Fitting a minibinder to the MPN domain of PG_0894

The surface this binder covers is a mostly helical patch, with nonpolar side chains in the middle and basic ones around the edge. It belongs to the MPN domain of the UPF0758 protein PG_0894 from Porphyromonas gingivalis.

Target sequence: SITDSRMAYRTISPFLTDLPQEEMWVLLLNQSGKIISMENLSRGGVSETSADVRLIMHKAVSHLASAIILAHNHPSGTVRPSEQDIQLTQRVQKAATLLGFRLNDHLIIGDDGAYFSFADEGLL

The starting binder has 74 residues: SKEEAAKEAINRQIIKEFEPLLKQYDALDKQLKAVRKKGGGKPGPAGKKEAAALKKQMDALIRQGTALRLQAPD

Modelled complex:
């Protein structure tokens, strides 16, 4: 079960380290916090956030998720959220609430084991 | 498969119906935040009544969204 940001980080970081481009991933969780699925939502160097709230919600509904965790990397290696990251997180949180599930966290993966957790920083 | 296509069609319809609910919810949330900011976080009696009405409408939208989610096939 995923119970905190460090556990989420350990689970997803192998998929988001040393990438040449930004990728957005979602972890879909059941009621007990176990991972149902881990899905790549976007890949490519076109934009930092190409994730679509619609796509995220479709994935969550399709897998009957109770909660989700978002994760993406910054190729620069830094972990500070952009304004775009903050806006996406807020919209996903509202969308999840409306459909009756939770956004548990949004992680940003950087270099050398660094990560940022929206939940830990009080931005959820 | 035909069964998978049918499930996907239902899930796509759920999201299609969800989108206007989200738009309404977002608008109400912005109004609620505006009411709370105007009172410095402690709205007076009129502000409290307005906030309560907004929350009631938002709760109704959540019930509609949850009903849509429950239509998702196993």
């Amino acid at each position: 079960s995923i119970t905190d940001s460090r556990m989420a980080y350990r689970t997803i970081s192998p998929f988001l380290t040393d990438l040449p481009q930004e990728e957005m991933w979602v972890l879909l969780l059941n009621q007990s916090g176990k991972i149902i699925s881990m899905e790549n939502l976007s890949r490519g160097g076109v934009s930092e956030t190409s994730a679509d709230v619609r796509l995220i919600m479709h994935k969550a509904v399709s897998h009957l998720a109770s909660a989700i965790i978002l994760a993406h990397n910054h190729p620069s290696g830094t972990v500070r959220p952009s304004e775009q990251d903050i806006q996406l997180t807020q919209r996903v949180q509202k969308a999840a609430t409306l459909l009756g599930f939770r956004l548990n966290d949004h992680l940003i993966i950087g270099d050398d084991g660094a990560y940022f957790s929206f939940a830990d920083e009080g931005l959820l | 498969s035909k069964e998978e296509a049918a499930k996907e069609a239902i899930n796509r319809q759920i999201i299609k119906e969800f989108e206007p609910l989200l738009k309404q919810y977002d608008a109400l949330d912005k109004q609620l935040k505006a009411v709370r900011k105007k009172g410095g976080g402690k709205p007076g009696p009129a502000g409290k009544k307005e906030a309560a009405a907004l929350k009631k409408q938002m709760d109704a939208l959540i019930r509609q969204g949850t009903a849509l989610r429950l239509q998702a096939p196993d």

The binder's first helix lies across the target's Met57, Val61, Ala95, Leu98 and Leu99, which are bordered by Arg54, His58, Arg91 and Lys94. Its second helix reaches Thr97 and the loop at Gly100 and Phe101. All structures and binding effects here come from calculation, not experiment. Each step makes one swap in the best design so far and is compared with that design.

What happens when the binder's Ala46, a second-helix residue with no lasting target contact, is swapped to Pro? Prediction: the ranking holds about level, and the starting design stays. Proline makes no lasting contact either, and although it can disrupt helices, it seems tolerated here.

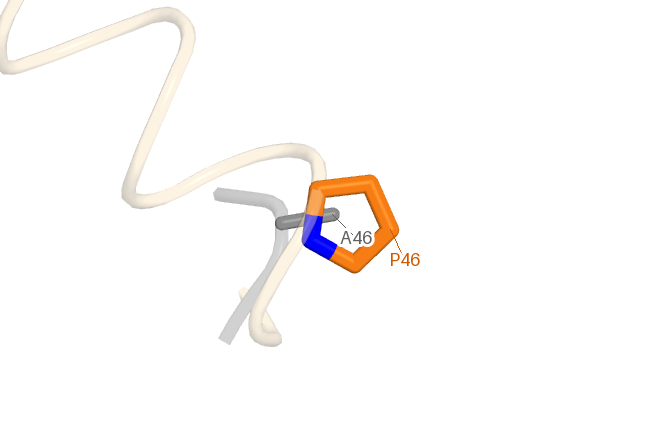
Ala46 to Pro, with the old side chain gray and the new one orange; target residues, blue in these close-ups, are too distant to be drawn. Here and below, any dashes link polar atoms that lie close in one sampled model; the description keeps to bonds found in a majority of the models.

The binder's Ile15, in the first helix, rests against the target's Arg54, Met57 and His58. How does Ile15 to Met fare? Prediction: it ranks higher and becomes the best design so far. Methionine touches the same residues, while the binder's Asn11 loses a hydrogen bond to the target's Ser62. The contacts do not explain the gain, though a flexible, unbranched chain may fit more comfortably.

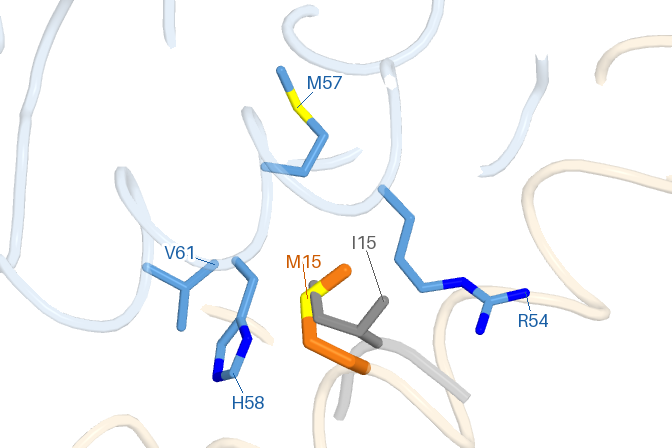
Ile15 to Met, with the target's Arg54, Met57, His58 and Val61.

In the binder's second helix, Arg69 hydrogen-bonds to the backbone of the target's Leu99 and Gly100 and leans on Leu99 and Phe101. What does Arg69 to Met do? Prediction: the calculation strongly disfavors it. The binder moves, putting Met69 against the target's Arg54, Met57, Val61 and Leu99, with backbone hydrogen bonds to Arg54 and His58. The binder's Met15 loses Met57 and His58. Arginine's hydrogen bonds, which a methionine side chain cannot supply, probably help set the orientation.

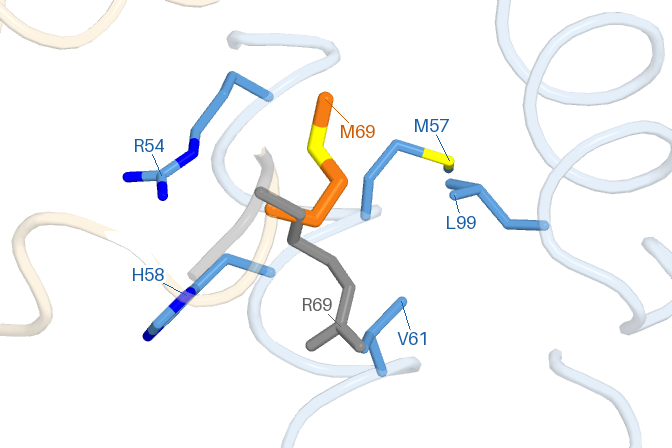
Arg69 to Met, with the old binder laid onto the new pose and the target's Arg54, Met57, His58, Val61 and Leu99.

What about Ile62 to Ser, where the binder's second helix touches the target's Thr97 and Leu98? Prediction: the rank hardly changes, so isoleucine stays. Serine still touches Leu98 and hydrogen-bonds to the backbone of Thr97, perhaps making up for the lost nonpolar surface.

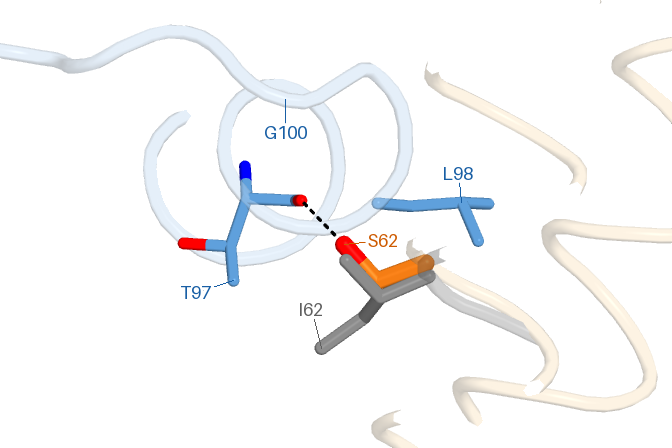
Ile62 to Ser, with the target's Thr97, Leu98 and Gly100.

Ala72, in the binder's tail, just grazes the target's Val61 and Leu64. What comes of Ala72 to Val? Prediction: binding is much less likely, by the model. Valine sits more firmly against both, and the binder's Arg69 gains a hydrogen bond to the backbone of the target's Ala65, but the binder's Ile14 loses Val61. The extra bulk may crowd the first helix.

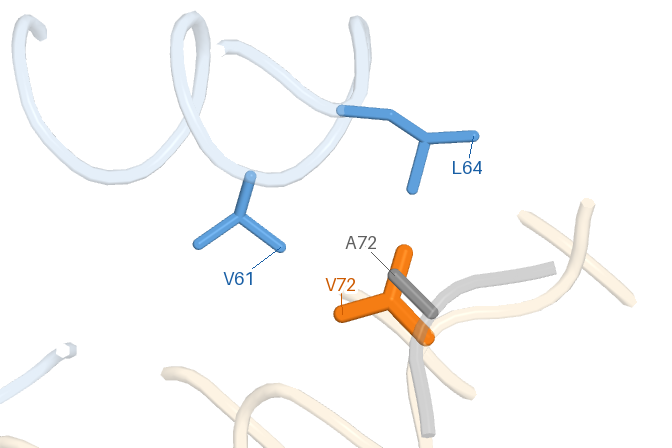
Ala72 to Val, with the target's Val61 and Leu64.

The binder's last residue, Asp74, brushes the target's Leu64. Does Asp74 to Leu matter? Prediction: the calculation has no real preference, and aspartate remains. Leucine makes the same faint contact, possibly because a chain end is too mobile to bury it.

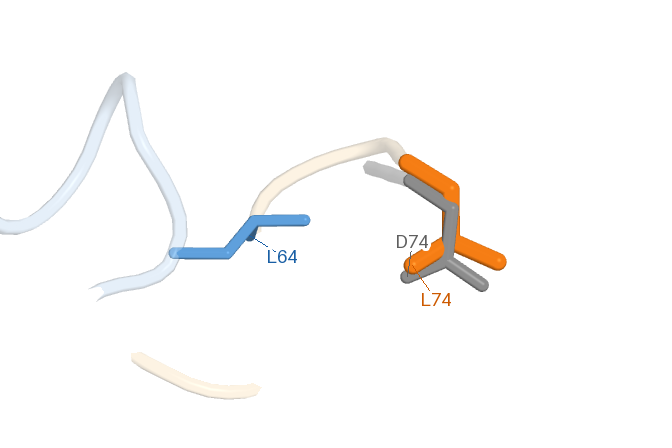
Asp74 to Leu, with the target's Leu64.

How does Met15 to Gln do, where the binder lies against the target's Arg54, Met57 and His58? Prediction: it ranks far lower, with no reliable placement of the binder. Glutamine is about as long as methionine, so its polar amide is the likely problem.

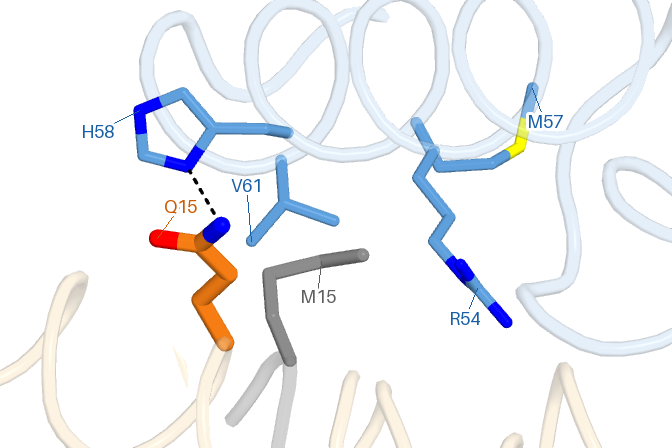
Met15 to Gln, with the target's Arg54, Met57, His58 and Val61.

Leu22, in the binder's first helix, touches the target's Ala95 and Leu98. What is the effect of Leu22 to Phe? Prediction: the calculation favors it, and it joins Met15 in the best design so far. The ring keeps those contacts and reaches the target's Arg91 and Lys94. The binder's Asp26 gains a salt bridge to Arg91, while its Ile62 loses Leu98. The broad ring probably covers the nonpolar stems of the basic side chains.

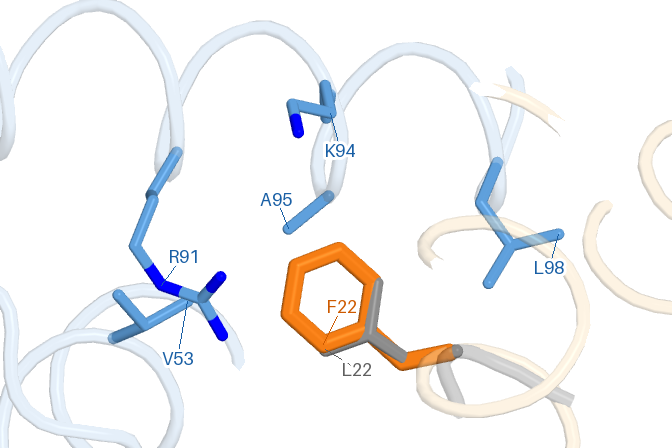
Leu22 to Phe, with the target's Val53, Arg91, Lys94, Ala95 and Leu98.

One turn away, the binder's Phe18 sits among the target's Met57, Ala95, Leu98 and Leu99. Where does Phe18 to Leu land? Prediction: this design is far less likely to bind, by the model, and has no dependable bound arrangement. Leucine is nonpolar too, but may be too small to fill the center of the patch.

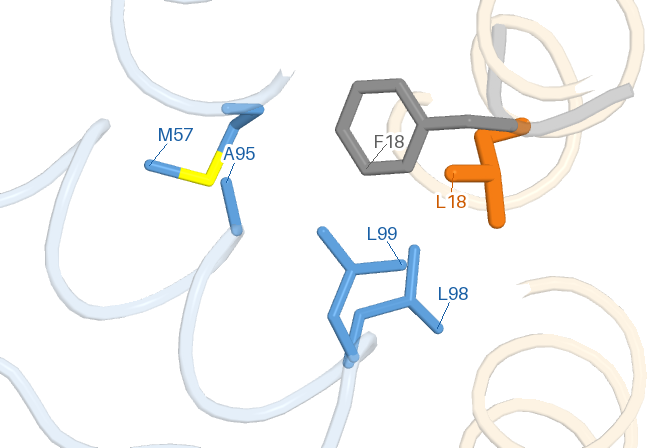
Phe18 to Leu, with the target's Met57, Ala95, Leu98 and Leu99.

What about Val35 to Ile, at a first-helix position of the binder with no regular target contact? Prediction: it ranks much the same and is not kept. Isoleucine also stays clear of the target, so the interface has little reason to change.

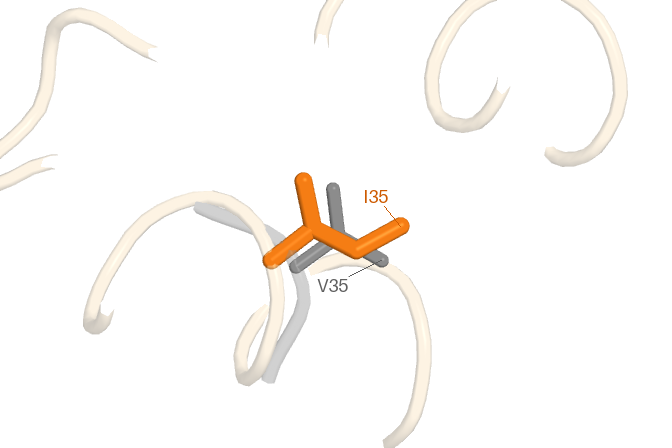
Val35 to Ile, with no target residue near enough to be drawn.

The binder's Arg69 still engages the target's Leu99, Gly100 and Phe101. How is Arg69 to Glu received? Prediction: it is heavily disfavored by the calculation. Glutamate only skims the target's Val61, Leu64 and Leu99. Its carboxylate cannot donate hydrogen bonds to backbone oxygens, which probably costs the binder an anchor.

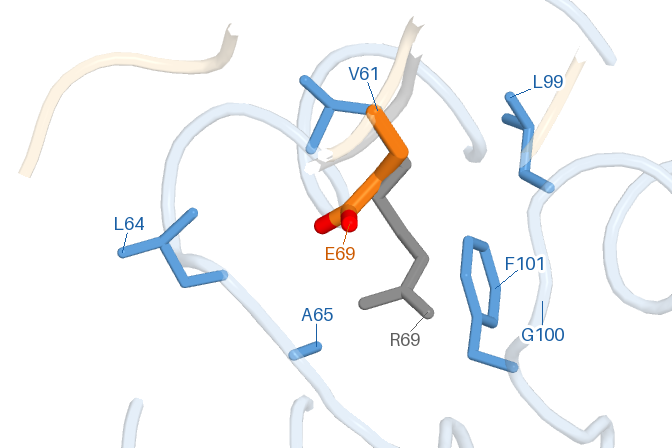
Arg69 to Glu, with the target's Val61, Leu64, Ala65, Leu99, Gly100 and Phe101.

Arg12, in the binder's first helix, lightly touches the target's His58. What does Arg12 to Tyr bring? Prediction: binding is about as likely as before, by the model, and arginine stays. Tyrosine grazes the target's Arg54 instead, suggesting that this position is peripheral.

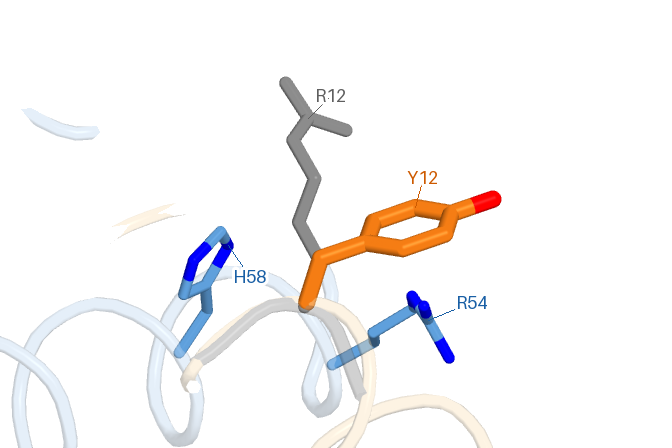
Arg12 to Tyr, with the target's Arg54 and His58.

What if the binder's Met15, against the target's Arg54, Met57 and His58, is swapped to Tyr? Prediction: the design falls far down the ranking, and the model cannot place it with confidence. A rigid ring may be too wide for a site that accepts isoleucine and methionine.

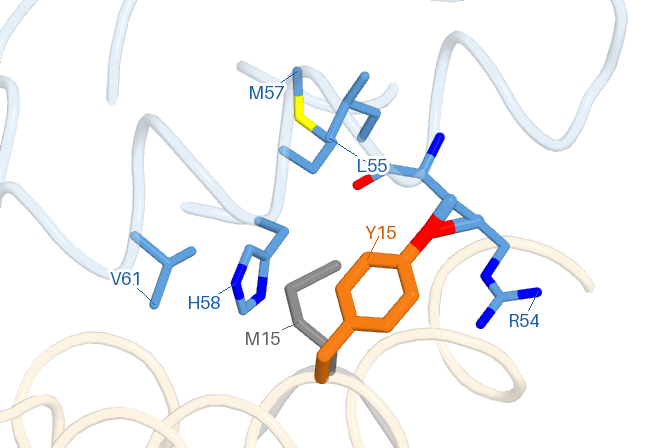
Met15 to Tyr, with the target's Arg54, Leu55, Met57, His58 and Val61.

Next door, the binder's Ile14 rests on the target's Val61. How does Ile14 to Phe turn out? Prediction: the calculation disfavors it by a wide margin. The ring spreads over the target's Met57, His58, Val61 and Leu99, but the binder's Met15 loses Met57, its Phe18 trades Leu98 for Arg54, and its Asp74 leaves Leu64. The newcomer appears to displace neighbors that already fit well.

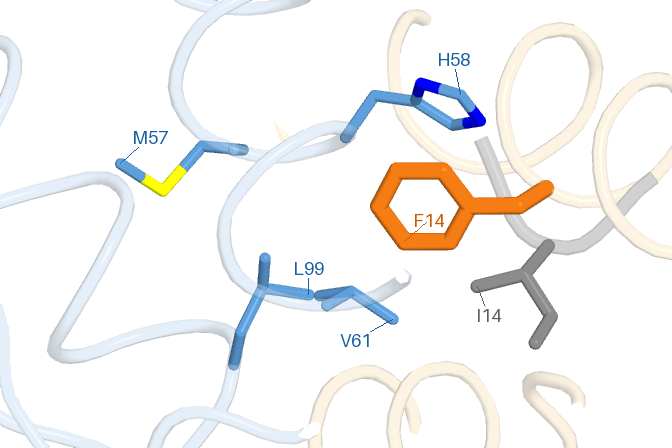
Ile14 to Phe, with the target's Met57, His58, Val61 and Leu99.

With Phe22 now in the binder, what does Met15 to Gln do beside the target's Arg54, Met57 and His58? Prediction: it again ranks far lower. The binder can be placed this time, but glutamine makes only glancing contact with those residues, and the binder's Ile14 loses the target's Val61. Polarity again looks like the obstacle.

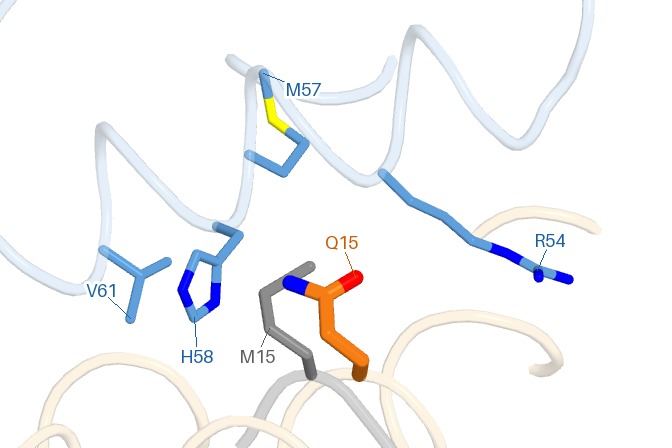
Met15 to Gln in the Phe22 design, with the target's Arg54, Met57, His58 and Val61.

What follows from Arg69 to Ala, where the binder meets the target's Leu99, Gly100 and Phe101? Prediction: binding becomes much less likely, by the model, and no trustworthy placement emerges. Alanine, like methionine and glutamate, lacks side-chain hydrogen-bond donors, supporting the idea that arginine anchors the binder.

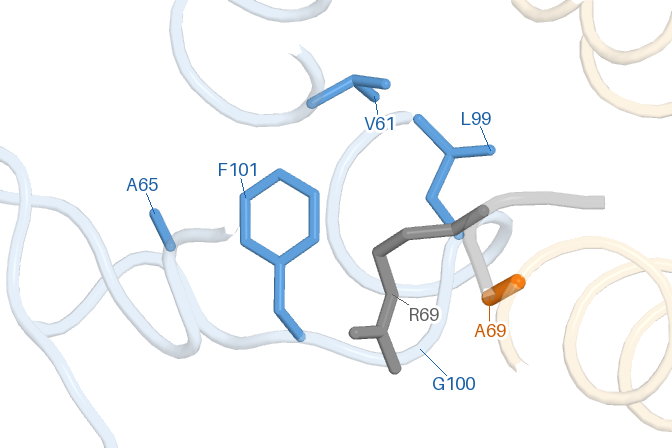
Arg69 to Ala, laid onto the earlier design's pose, with the target's Val61, Ala65, Leu99, Gly100 and Phe101.

The binder's Ile62 now touches only the target's Thr97. Does Ile62 to Val make a difference? Prediction: the rank is essentially unchanged, and isoleucine is retained. Valine keeps the contact, and this edge position seems undemanding, as it did with serine.

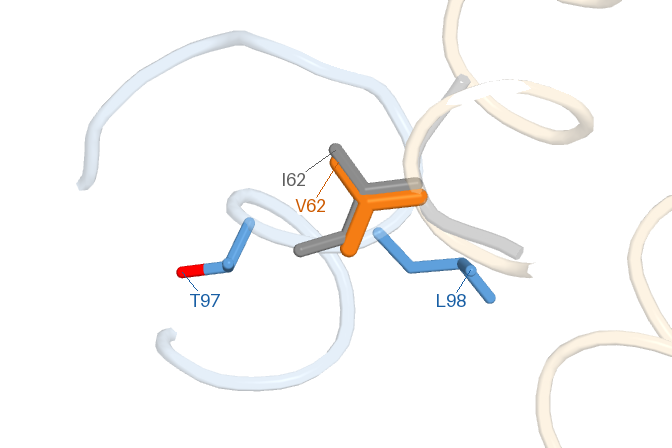
Ile62 to Val, with the target's Thr97 and Leu98.

How does Met15 to Asn fare, at the binder's contact with the target's Arg54, Met57 and His58? Prediction: it is sharply disfavored by the calculation, leaving the binder's position uncertain. Asparagine is short and polar, probably a poor replacement for methionine's long nonpolar surface.

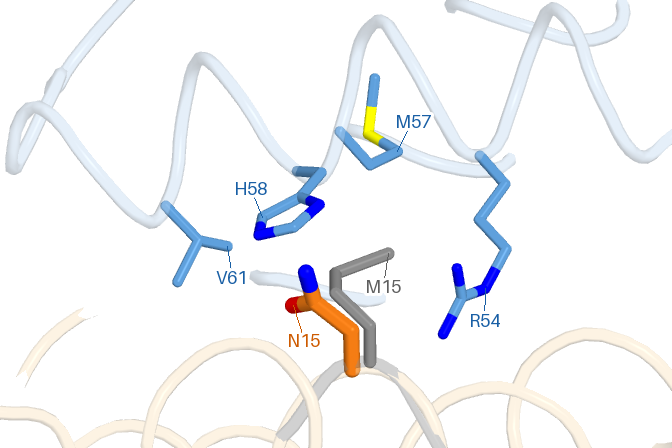
Met15 to Asn, laid onto the earlier design's pose, with the target's Arg54, Met57, His58 and Val61.

The best design overall carries Ile15 to Met and Leu22 to Phe. It ranks higher than the start, and its interface is predicted with confidence.

Final sequence: SKEEAAKEAINRQIMKEFEPLFKQYDALDKQLKAVRKKGGGKPGPAGKKEAAALKKQMDALIRQGTALRLQAPD

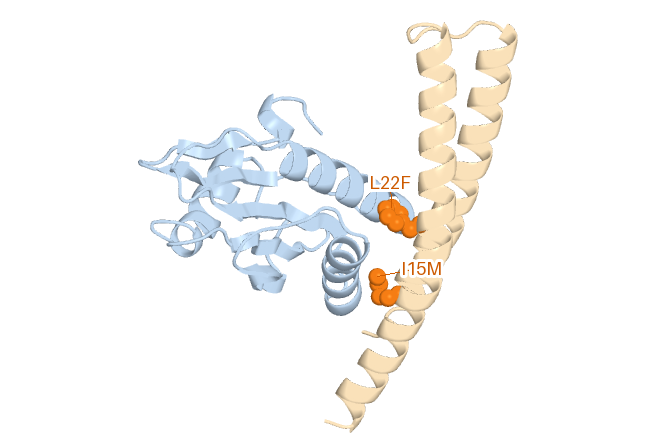
The final complex, with the target pale blue, the binder pale orange and the changed side chains, Met15 and Phe22, as orange spheres.

For this target, the predictions favor a nonpolar stripe along the binder's first helix, sized to each site. That means isoleucine at 14 against the target's Val61, methionine at 15 against Arg54, Met57 and His58, phenylalanine at 18 in the center, and phenylalanine at 22 reaching Arg91 and Lys94. On the second helix, they favor arginine at 69, hydrogen-bonded to the target's backbone at Leu99 and Gly100. The binder's Glu19, Asp26 and Asp29 form salt bridges with the target's basic rim, though no step tests them.

Binder positions 12, 35, 46, 62 and 74 tolerate the swaps tried. The predictions argue against an amide or tyrosine at 15, shrinking Phe18, replacing Arg69, and adding bulk at 14 or 72, where a bigger side chain gains contact at its neighbors' expense.